# Side-chain changes in a minibinder against an OmpR/PhoB-type domain-containing protein

A phenylalanine sits in a surface loop of the target, an OmpR/PhoB-type domain-containing protein from Pseudomonadota. The site around it mixes leucines with histidines, glutamines and a few charged residues.

Target sequence: MKIGLIDTHLARQQAIHSALQPTRFECVPLFLSRQVFEAIDLHGINLLMVGAHAHDMPGLSLVRSVRERVGPGMAIVYLADGQADTETAEALNHGADLCFQGDIRAPELLARLDALIRRFAVSRAVRASEIRLGPYTLDRQNRSIRLRDTSVSVHAREFELALLLFANAGRVLSRADIELALWGRELSPYSRTLDTHVSRLRKKLLLGTENGLRLRAIYGQGFCLERVIDAEATH

Starting minibinder, 72 residues: MTALEILELIMSLLDFLEEALRELEREVRLEVESGKGSQEDIEFLATLAMEQNKEIKIVFEEFIRRFREENA

Structure prediction before any mutation:
């Protein structure tokens, strides 16, 4: 998991990097707001940490701009300088999910990051209990999919794949991320299991463009469910 | 952004780079002199300084491009 860190406080950056080094997290240092947006657009980070100041704008302004770009889809952590009683409330109002104040201690940082990530996973699961996208409705509790007024029958694993793709519509999901979510581990590089499930799901749900959605394989990266509202307009 | 604002941004980036380079030099000296430097910190600070320098250069190139266009 890649964590973007944009912060002009060097000692804090060092503390965070040191705390993350022995973990599954990778710290990606960022300096300017444009690098944050590039990293988001290229799927180069999964969570963003924002200090009170970036070199080119205030941290609160960056939090707001990022939240507007990504909606609820990315965890944003604000690293307060601790100078104002209202700083935490302002950060949360601008769209941060968590605010740190004071010195960064590794056990506390890791515990709060893990709790935040679990909360995001639970929140995604709850929001994924019913997903409406275009003519599709996915109901997790009943394990059912409707295309307009027609129920579509899928196997349990195919349904979980559909939930994952629909909940992340517009994003490229790596093969590793999908395999970990569905099978709890990466599969062999030579396994066709994921490709078989994707192919079956694409056919059963008519995700070729017929209903305004396209399930696309992205060479060397993974799979993406995207809206095909104006596919020709992208030229 | 005005020319003055771009120069102020460049100075802010340079100040941070200098701070990172001072810490890198300190850690490298500790490692060379006594073996007590942190290899983790050395690698982090070196990467951070290289990436910061790359961004400084990009901002400088944009400033030079704008200056030439205004004085062409």
């Amino acid at each position: 998991m890649k964590i973007g860190l944009i912060d002009t406080h060097l000692a804090r950056q060092q503390a965070i990097h040191s705390a993350l080094q022995p973990t599954r997290f990778e710290c990606v240092p960022l300096f300017l707001s444009r690098q944050v947006f590039e990293a988001i657009d290229l799927h180069g980070i999964n969570l963003l940490m924002v200090g009170a100041h970036a070199h080119d704008m205030p941290g609160l302004s960056l939090v707001r701009s990022v939240r507007e770009r990504v909606g609820p889809g990315m965890a944003i952590v604000y690293l307060a300088d601790g100078q104002a009683d209202t700083e935490t409330a302002e950060a949360l109002n601008h769209g941060a999910d968590l605010c740190f104040q004071g010195d960064i201690r590794a056990p506390e940082l890791l515990a709060r990051l893990d709790a935040l990530i679990r909360r995001f996973a639970v929140s995604r699961a709850v929001r994924a209990s019913e997903i409406r996208l275009g003519p599709y409705t996915l109901d997790r509790q009943n394990r059912s999919i409707r295309l307009r007024d027609t129920s579509v029958s899928v196997h349990a694993r195919e349904f979980e794949l559909a939930l994952l793709l629909f909940a992340n519509a517009g994003r490229v999901l790596s093969r590793a991320d999908i395999e970990l979510a569905l099978w709890g581990r990466e599969l062999s590089p030579y396994s066709r299991t994921l490709d078989t499930h994707v192919s079956r799901l694409r056919k059963k749900l008519l995700l070729g463009t017929e209903n305004g959605l396209r399930l696309r394989a992205i060479y060397g990266q993974g799979f993406c469910l995207e809206r095909v509202i104006d596919a020709e307009a992208t030229h | 952004m005005t020319a003055l604002e771009i120069l102020e941004l460049i100075m802010s980036l340079l100040d941070f780079l200098e701070e990172a380079l001072r810490e890198l030099e300190r850690e490298v000296r500790l490692e060379v002199e006594s073996g007590k430097g942190s290899q983790e910190d050395i690698e982090f600070l070196a990467t951070l300084a290289m990436e910061q320098n790359k961004e400084i250069k990009i901002v400088f190139e944009e400033f030079i491009r704008r200056f030439r266009e205004e004085n062409a």

All structures and outcomes here come from computation, and none has been measured by experiment. Every change is in the binder, and each variant is built on, and compared with, the best design so far.

1. Leu13Met changes helix 1 of the starting design, which has no reliable pose from which to read the leucine's contacts. Predicted affinity improves greatly, and the change is kept. Met13 lies against target Leu32 and His55, where its flexible, unbranched side chain probably fits better than a forked one.

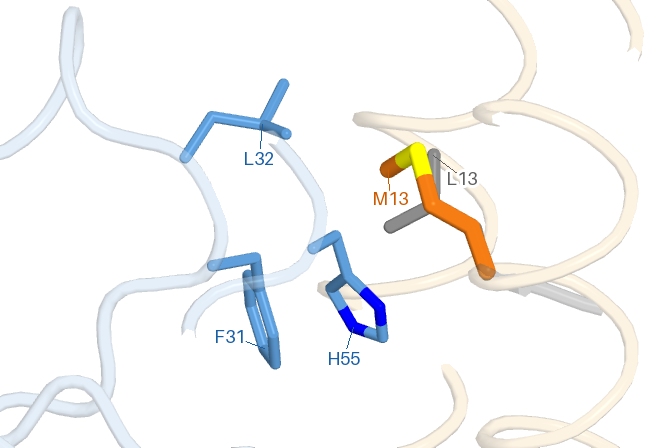
Leu13Met, with the old side chain gray, the new one orange, and target Phe31, Leu32 and His55 blue. The close-ups each come from a single predicted structure, whose polar contacts are dashed; only those that persist from model to model count as bonds in the text.

2. Leu45Tyr replaces a helix 2 leucine that touches target Leu10 and Gln14. Modelled binding improves, so the tyrosine is carried forward. It keeps both partners, and binder Asp41 gains a hydrogen bond to target Gln14, suggesting that the benefit may be partly indirect.

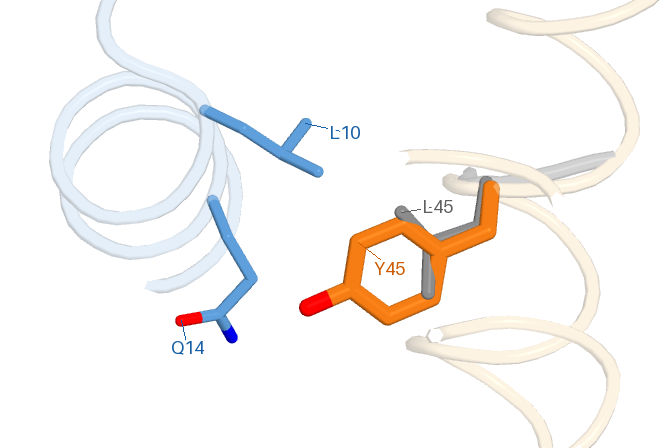
Leu45Tyr beside target Leu10 and Gln14.

3. Ala20Ile enlarges a helix 1 residue that just grazes target Leu10. It seems to cut predicted affinity sharply, and alanine stays. No dependable pose emerges; perhaps there is too little room for a bulky, branched side chain.

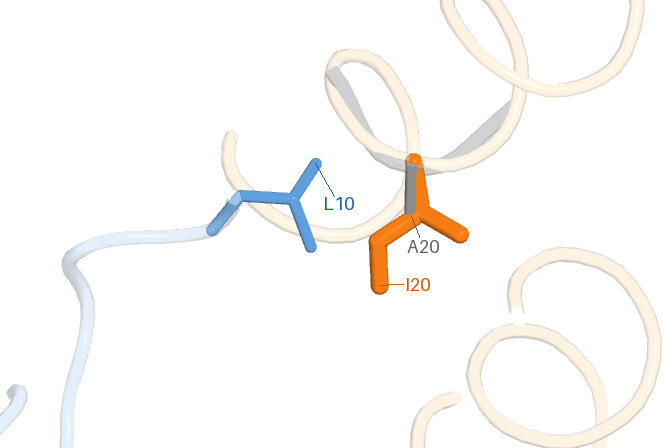
Ala20Ile beside target Leu10.

4. Phe16Asp removes a helix 1 ring nestled among target Thr8, Leu10, Phe31 and His55. Computed affinity falls far below that of the best design so far. The binder has no convincing placement, plausibly because a short carboxylate cannot fill this largely nonpolar patch and is costly to bury.

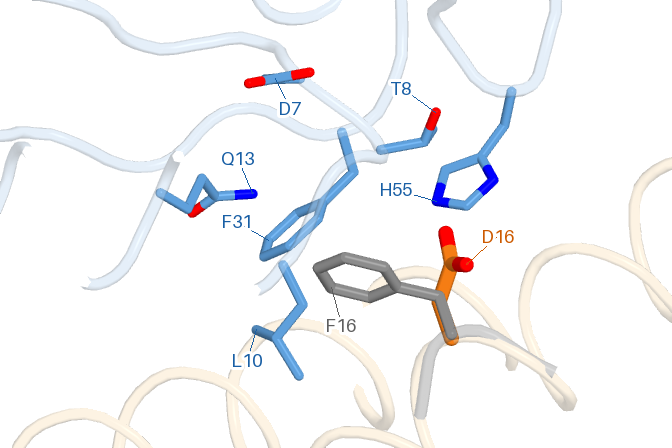
Phe16Asp laid onto the earlier pose, with target Thr8, Leu10, Phe31 and His55.

5. Tyr45Leu and Glu51Trp come together on helix 2, where the tyrosine touches target Leu10 and Gln14 and the glutamate touches target Phe31. Binding is predicted to worsen, and both are dropped. Leu45 keeps only Gln14, while Trp51 reaches target Pro29 as well as Phe31. Elsewhere in the binder, Ala20 settles against Leu10, but Phe16 loses Phe31 and Asp41 loses its hydrogen bond. Those losses may outweigh the gains, though neither change can be blamed alone.

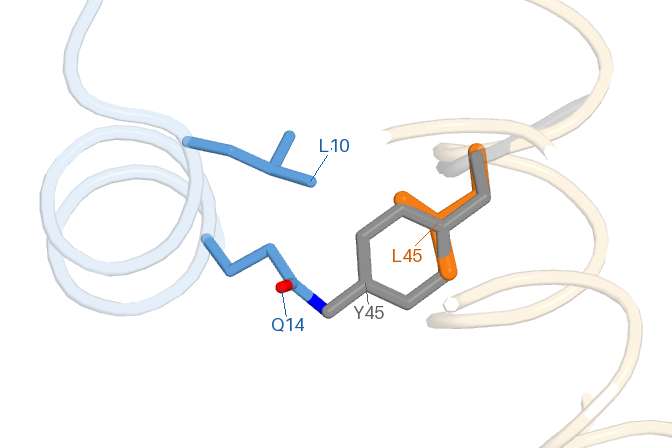
Tyr45Leu beside target Leu10 and Gln14.

6. Phe16Asp is now paired with Gln52Asn. The ring contacts target Thr8, Leu10, Phe31 and His55, while the helix 2 glutamine touches Phe31 and hydrogen-bonds to His55. The pair greatly diminishes expected affinity and is discarded. No clear pose results, and since Phe16Asp does that alone, we learn little about the asparagine.

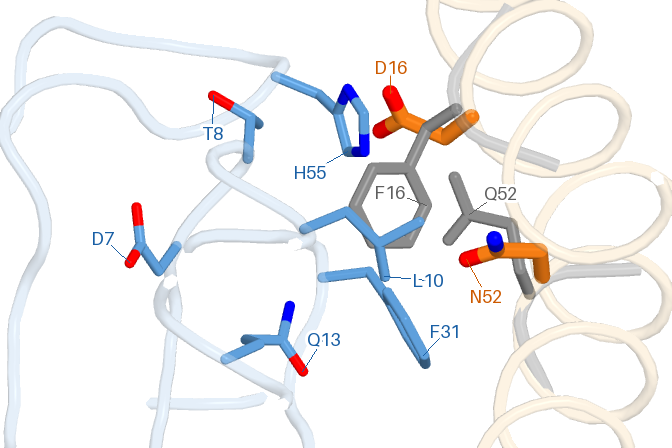
Phe16Asp and Gln52Asn laid onto the earlier pose, with target Thr8, Leu10, Phe31 and His55.

7. Phe44Asn replaces a helix 2 ring lying across Gln13, Gln14 and His17 of a target helix. Predicted affinity is much reduced, so phenylalanine stays. Asn44 hydrogen-bonds to Gln14 and still touches His17, but loses Gln13. The new bond apparently cannot replace a broad aromatic face, even against polar residues.

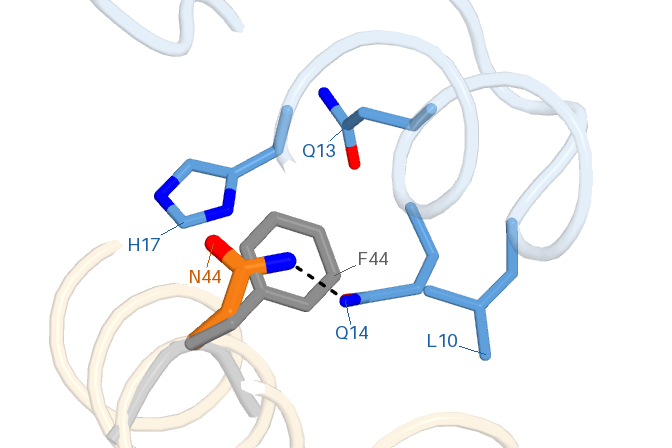
Phe44Asn with target Leu10, Gln13, Gln14 and His17.

8. Met13Ile alters the residue resting on target Leu32 and His55. Modelled binding worsens severely, and methionine is retained. The complex is no longer well defined. Isoleucine is also hydrophobic, so the likely problem is shape: it is shorter and branches next to the backbone.

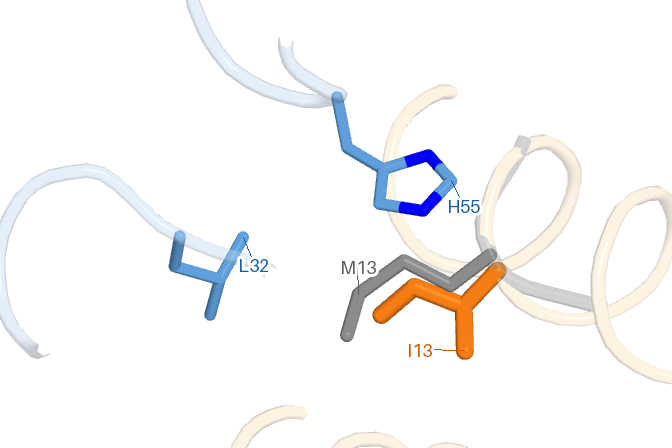
Met13Ile laid onto the earlier pose, with target Leu32 and His55.

9. Gln52Leu replaces the glutamine that touches target Phe31 and hydrogen-bonds to target His55. It seems to enhance computed affinity and joins the best design so far. Leu52 gives up the hydrogen bond but stays against Phe31, whose ring presumably prefers a nonpolar neighbor.

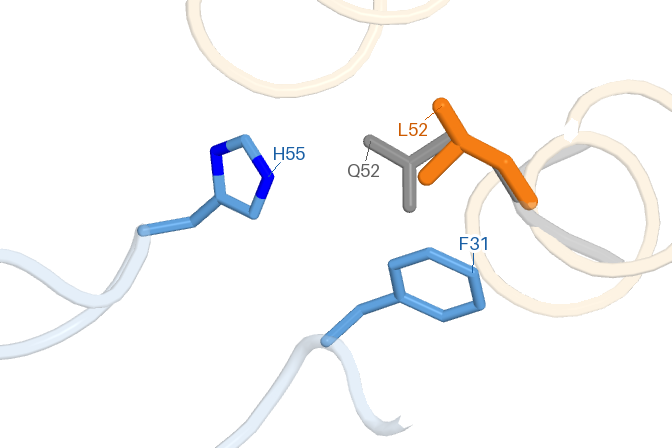
Gln52Leu beside target Phe31 and His55.

10. Met13Asn and Ile58Trp change the methionine on target Leu32 and His55 and a helix 2 isoleucine that only brushes target Arg34. Expected affinity drops steeply, and neither is kept. There is no trustworthy pose to inspect. Losing the methionine is a plausible cause, but the tryptophan's effect cannot be separated from it.

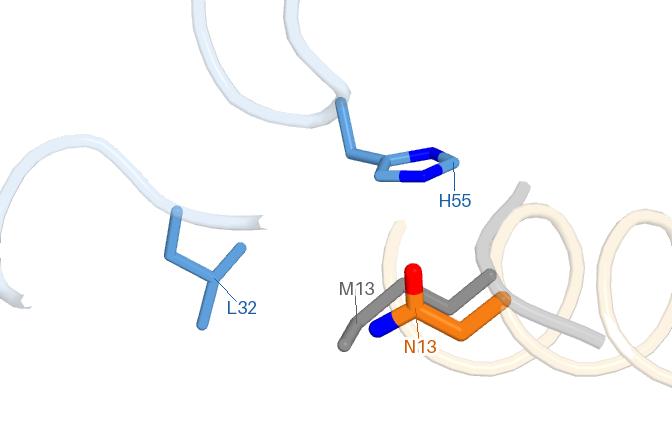
Met13Asn laid onto the earlier pose, with target Leu32 and His55.

11. Leu48Phe enlarges a helix 2 residue that contacts target Phe31. Predicted binding holds about level, and leucine stays. Phe48 additionally reaches target Leu10, Gln13 and Pro29; the contacts do not explain why this brings no advantage.

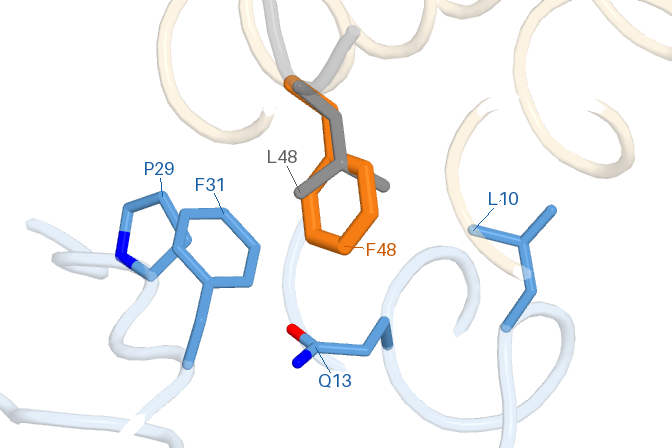
Leu48Phe with target Leu10, Gln13, Pro29 and Phe31.

12. Leu9Ile and Asp41Lys alter both helices. The leucine touches target Leu32, His55 and Asp56, and the aspartate hydrogen-bonds to target Gln14. Together they enhance modelled affinity, and both are carried forward. Ile9 keeps His55 and Asp56, while Lys41 leans on Gln14 without the hydrogen bond. These contacts offer no obvious explanation, and neither change can take sole credit.

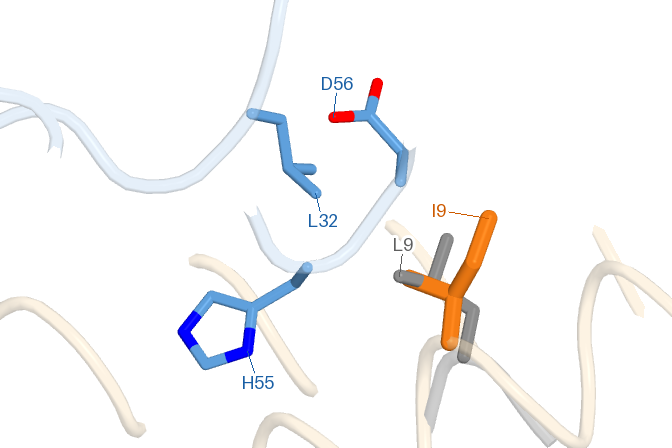
Leu9Ile with target Leu32, His55 and Asp56.

13. Glu19Phe replaces a helix 1 glutamate lying against target Leu10. Computed affinity is greatly diminished, so glutamate stays. The binder cannot be placed with confidence. A ring might seem a natural partner for leucine, but this position may need a flexible side chain with a charged tip.

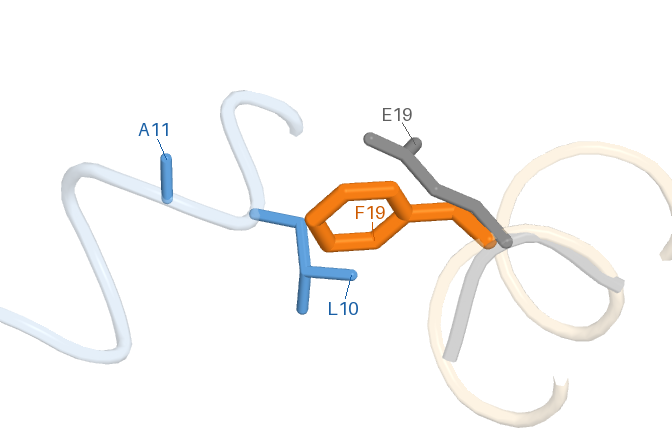
Glu19Phe laid onto the earlier pose, with target Leu10 and Ala11.

14. Glu40Val changes a helix 2 glutamate that touches and hydrogen-bonds to target Ser18. Binding is predicted to hold, and the change is not adopted. Val40 still meets Ser18, and binder Phe44 gains contact with target Leu10. Perhaps the lost hydrogen bond is worth little, or the new packing offsets it.

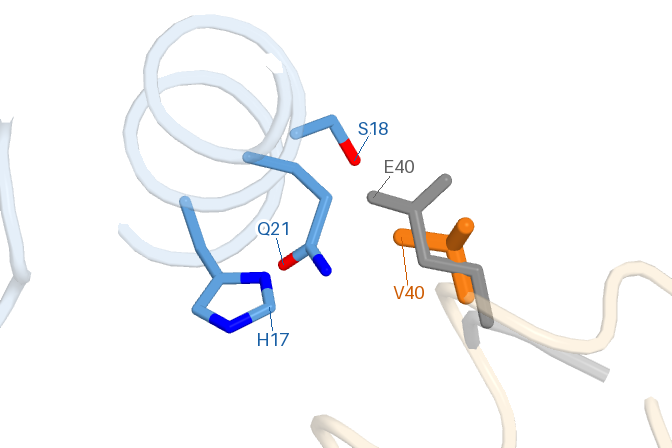
Glu40Val with target His17, Ser18 and Gln21.

15. Glu19Ile returns to the glutamate beside target Leu10. It seems to weaken predicted affinity drastically and is set aside. Again the pose is uncertain. With aromatic and aliphatic replacements faring alike, the glutamate's polarity or flexibility probably matters.

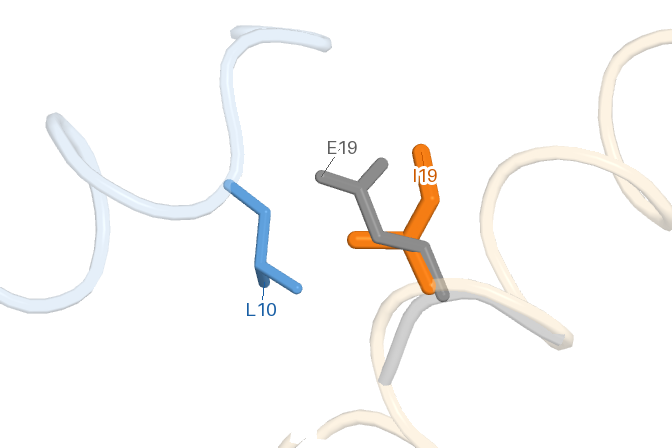
Glu19Ile laid onto the earlier pose, with target Leu10.

16. Tyr45Leu, alone this time, removes the ring on target Leu10 and Gln14. Modelled affinity is essentially retained, and the best design so far keeps its tyrosine. Leu45 touches only Leu10. The tyrosine's earlier advantage may have depended on the hydrogen bond from binder Asp41, which is now a lysine.

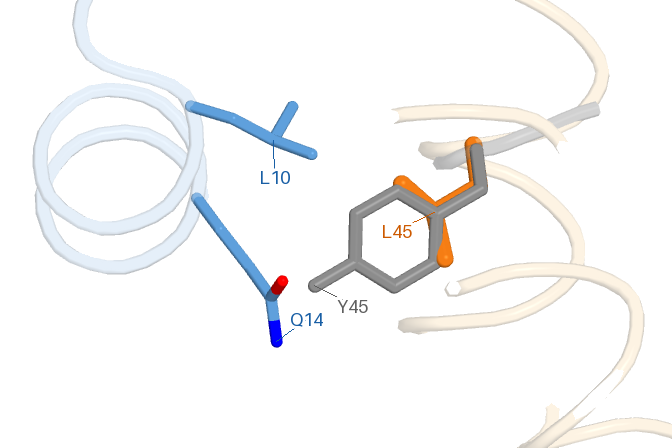
Tyr45Leu with target Leu10 and Gln14.

17. Met13His and Lys41Leu replace the methionine on target Leu32 and His55 and the lysine on target Gln14. Computed binding is far worse, and both are dropped. No credible pose remains. A rigid, polar ring may be a poor substitute for methionine, although the leucine could contribute too.

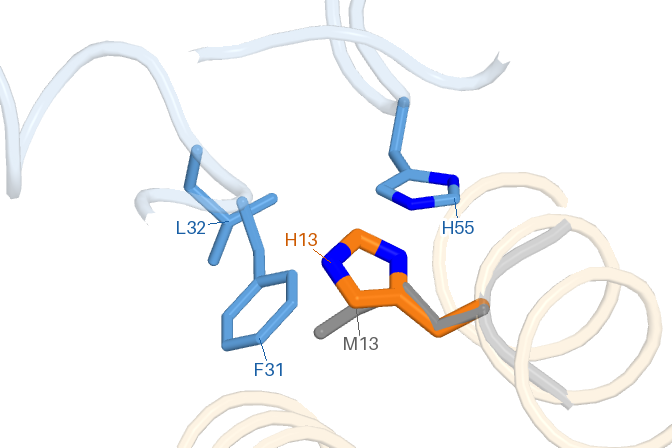
Met13His laid onto the earlier pose, with target Phe31, Leu32 and His55.

18. Leu48Ser shortens a side chain resting on target Phe31. It appears to diminish expected affinity, so leucine stays. Ser48 scarcely reaches the ring, and binder Glu55 loses contact with it too. Since phenylalanine is tolerated here, the position probably needs nonpolar bulk.

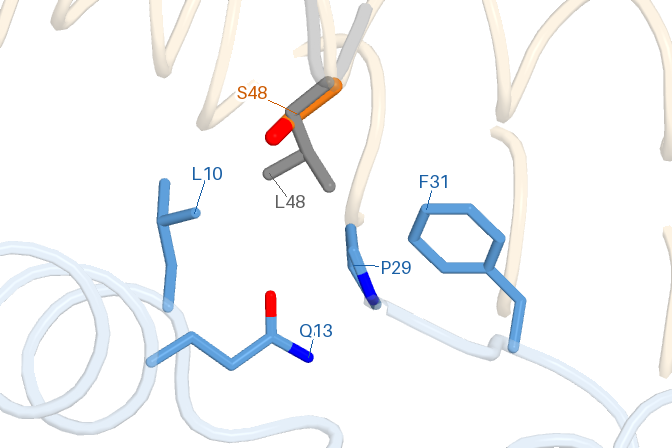
Leu48Ser with target Leu10, Gln13, Pro29 and Phe31.

The best design overall is variant 12, which carries Leu9Ile, Leu13Met, Asp41Lys, Leu45Tyr and Gln52Leu. It has a confidently modelled interface and is predicted to bind far better than the start.

Final sequence: MTALEILEIIMSMLDFLEEALRELEREVRLEVESGKGSQEKIEFYATLAMELNKEIKIVFEEFIRRFREENA

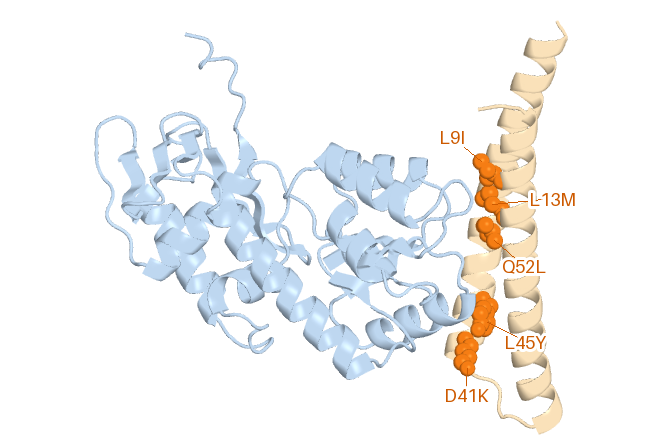
The final complex, with the target pale blue, the binder pale orange, and side chains that differ from the start as orange spheres.

For this target, the predictions favor two helices presenting well-fitted hydrophobic side chains. On helix 1, they favor a flexible methionine at position 13 against target Leu32 and His55, and an aromatic ring at 16 among target Thr8, Leu10, Phe31 and His55. On helix 2, they favor a ring at 44 across target Gln13, Gln14 and His17, with leucine or phenylalanine at 48 and leucine at 52 covering target Phe31.

Around this core, binder Ile9 and Lys41 are favored as a pair, while position 40 accepts glutamate or valine and, in the final design, 45 accepts tyrosine or leucine. Binder Ser12 hydrogen-bonds to target His55, and binder Glu55 forms a salt bridge with target Arg34 and a hydrogen bond with target Gln35, though no variant changes either binder residue.

The predictions argue against branching at 13, small polar residues at 16, 44 or 48, and isoleucine in place of the small Ala20. They also disfavor bulky hydrophobic replacements for binder Glu19, even though its partner on the target is a leucine.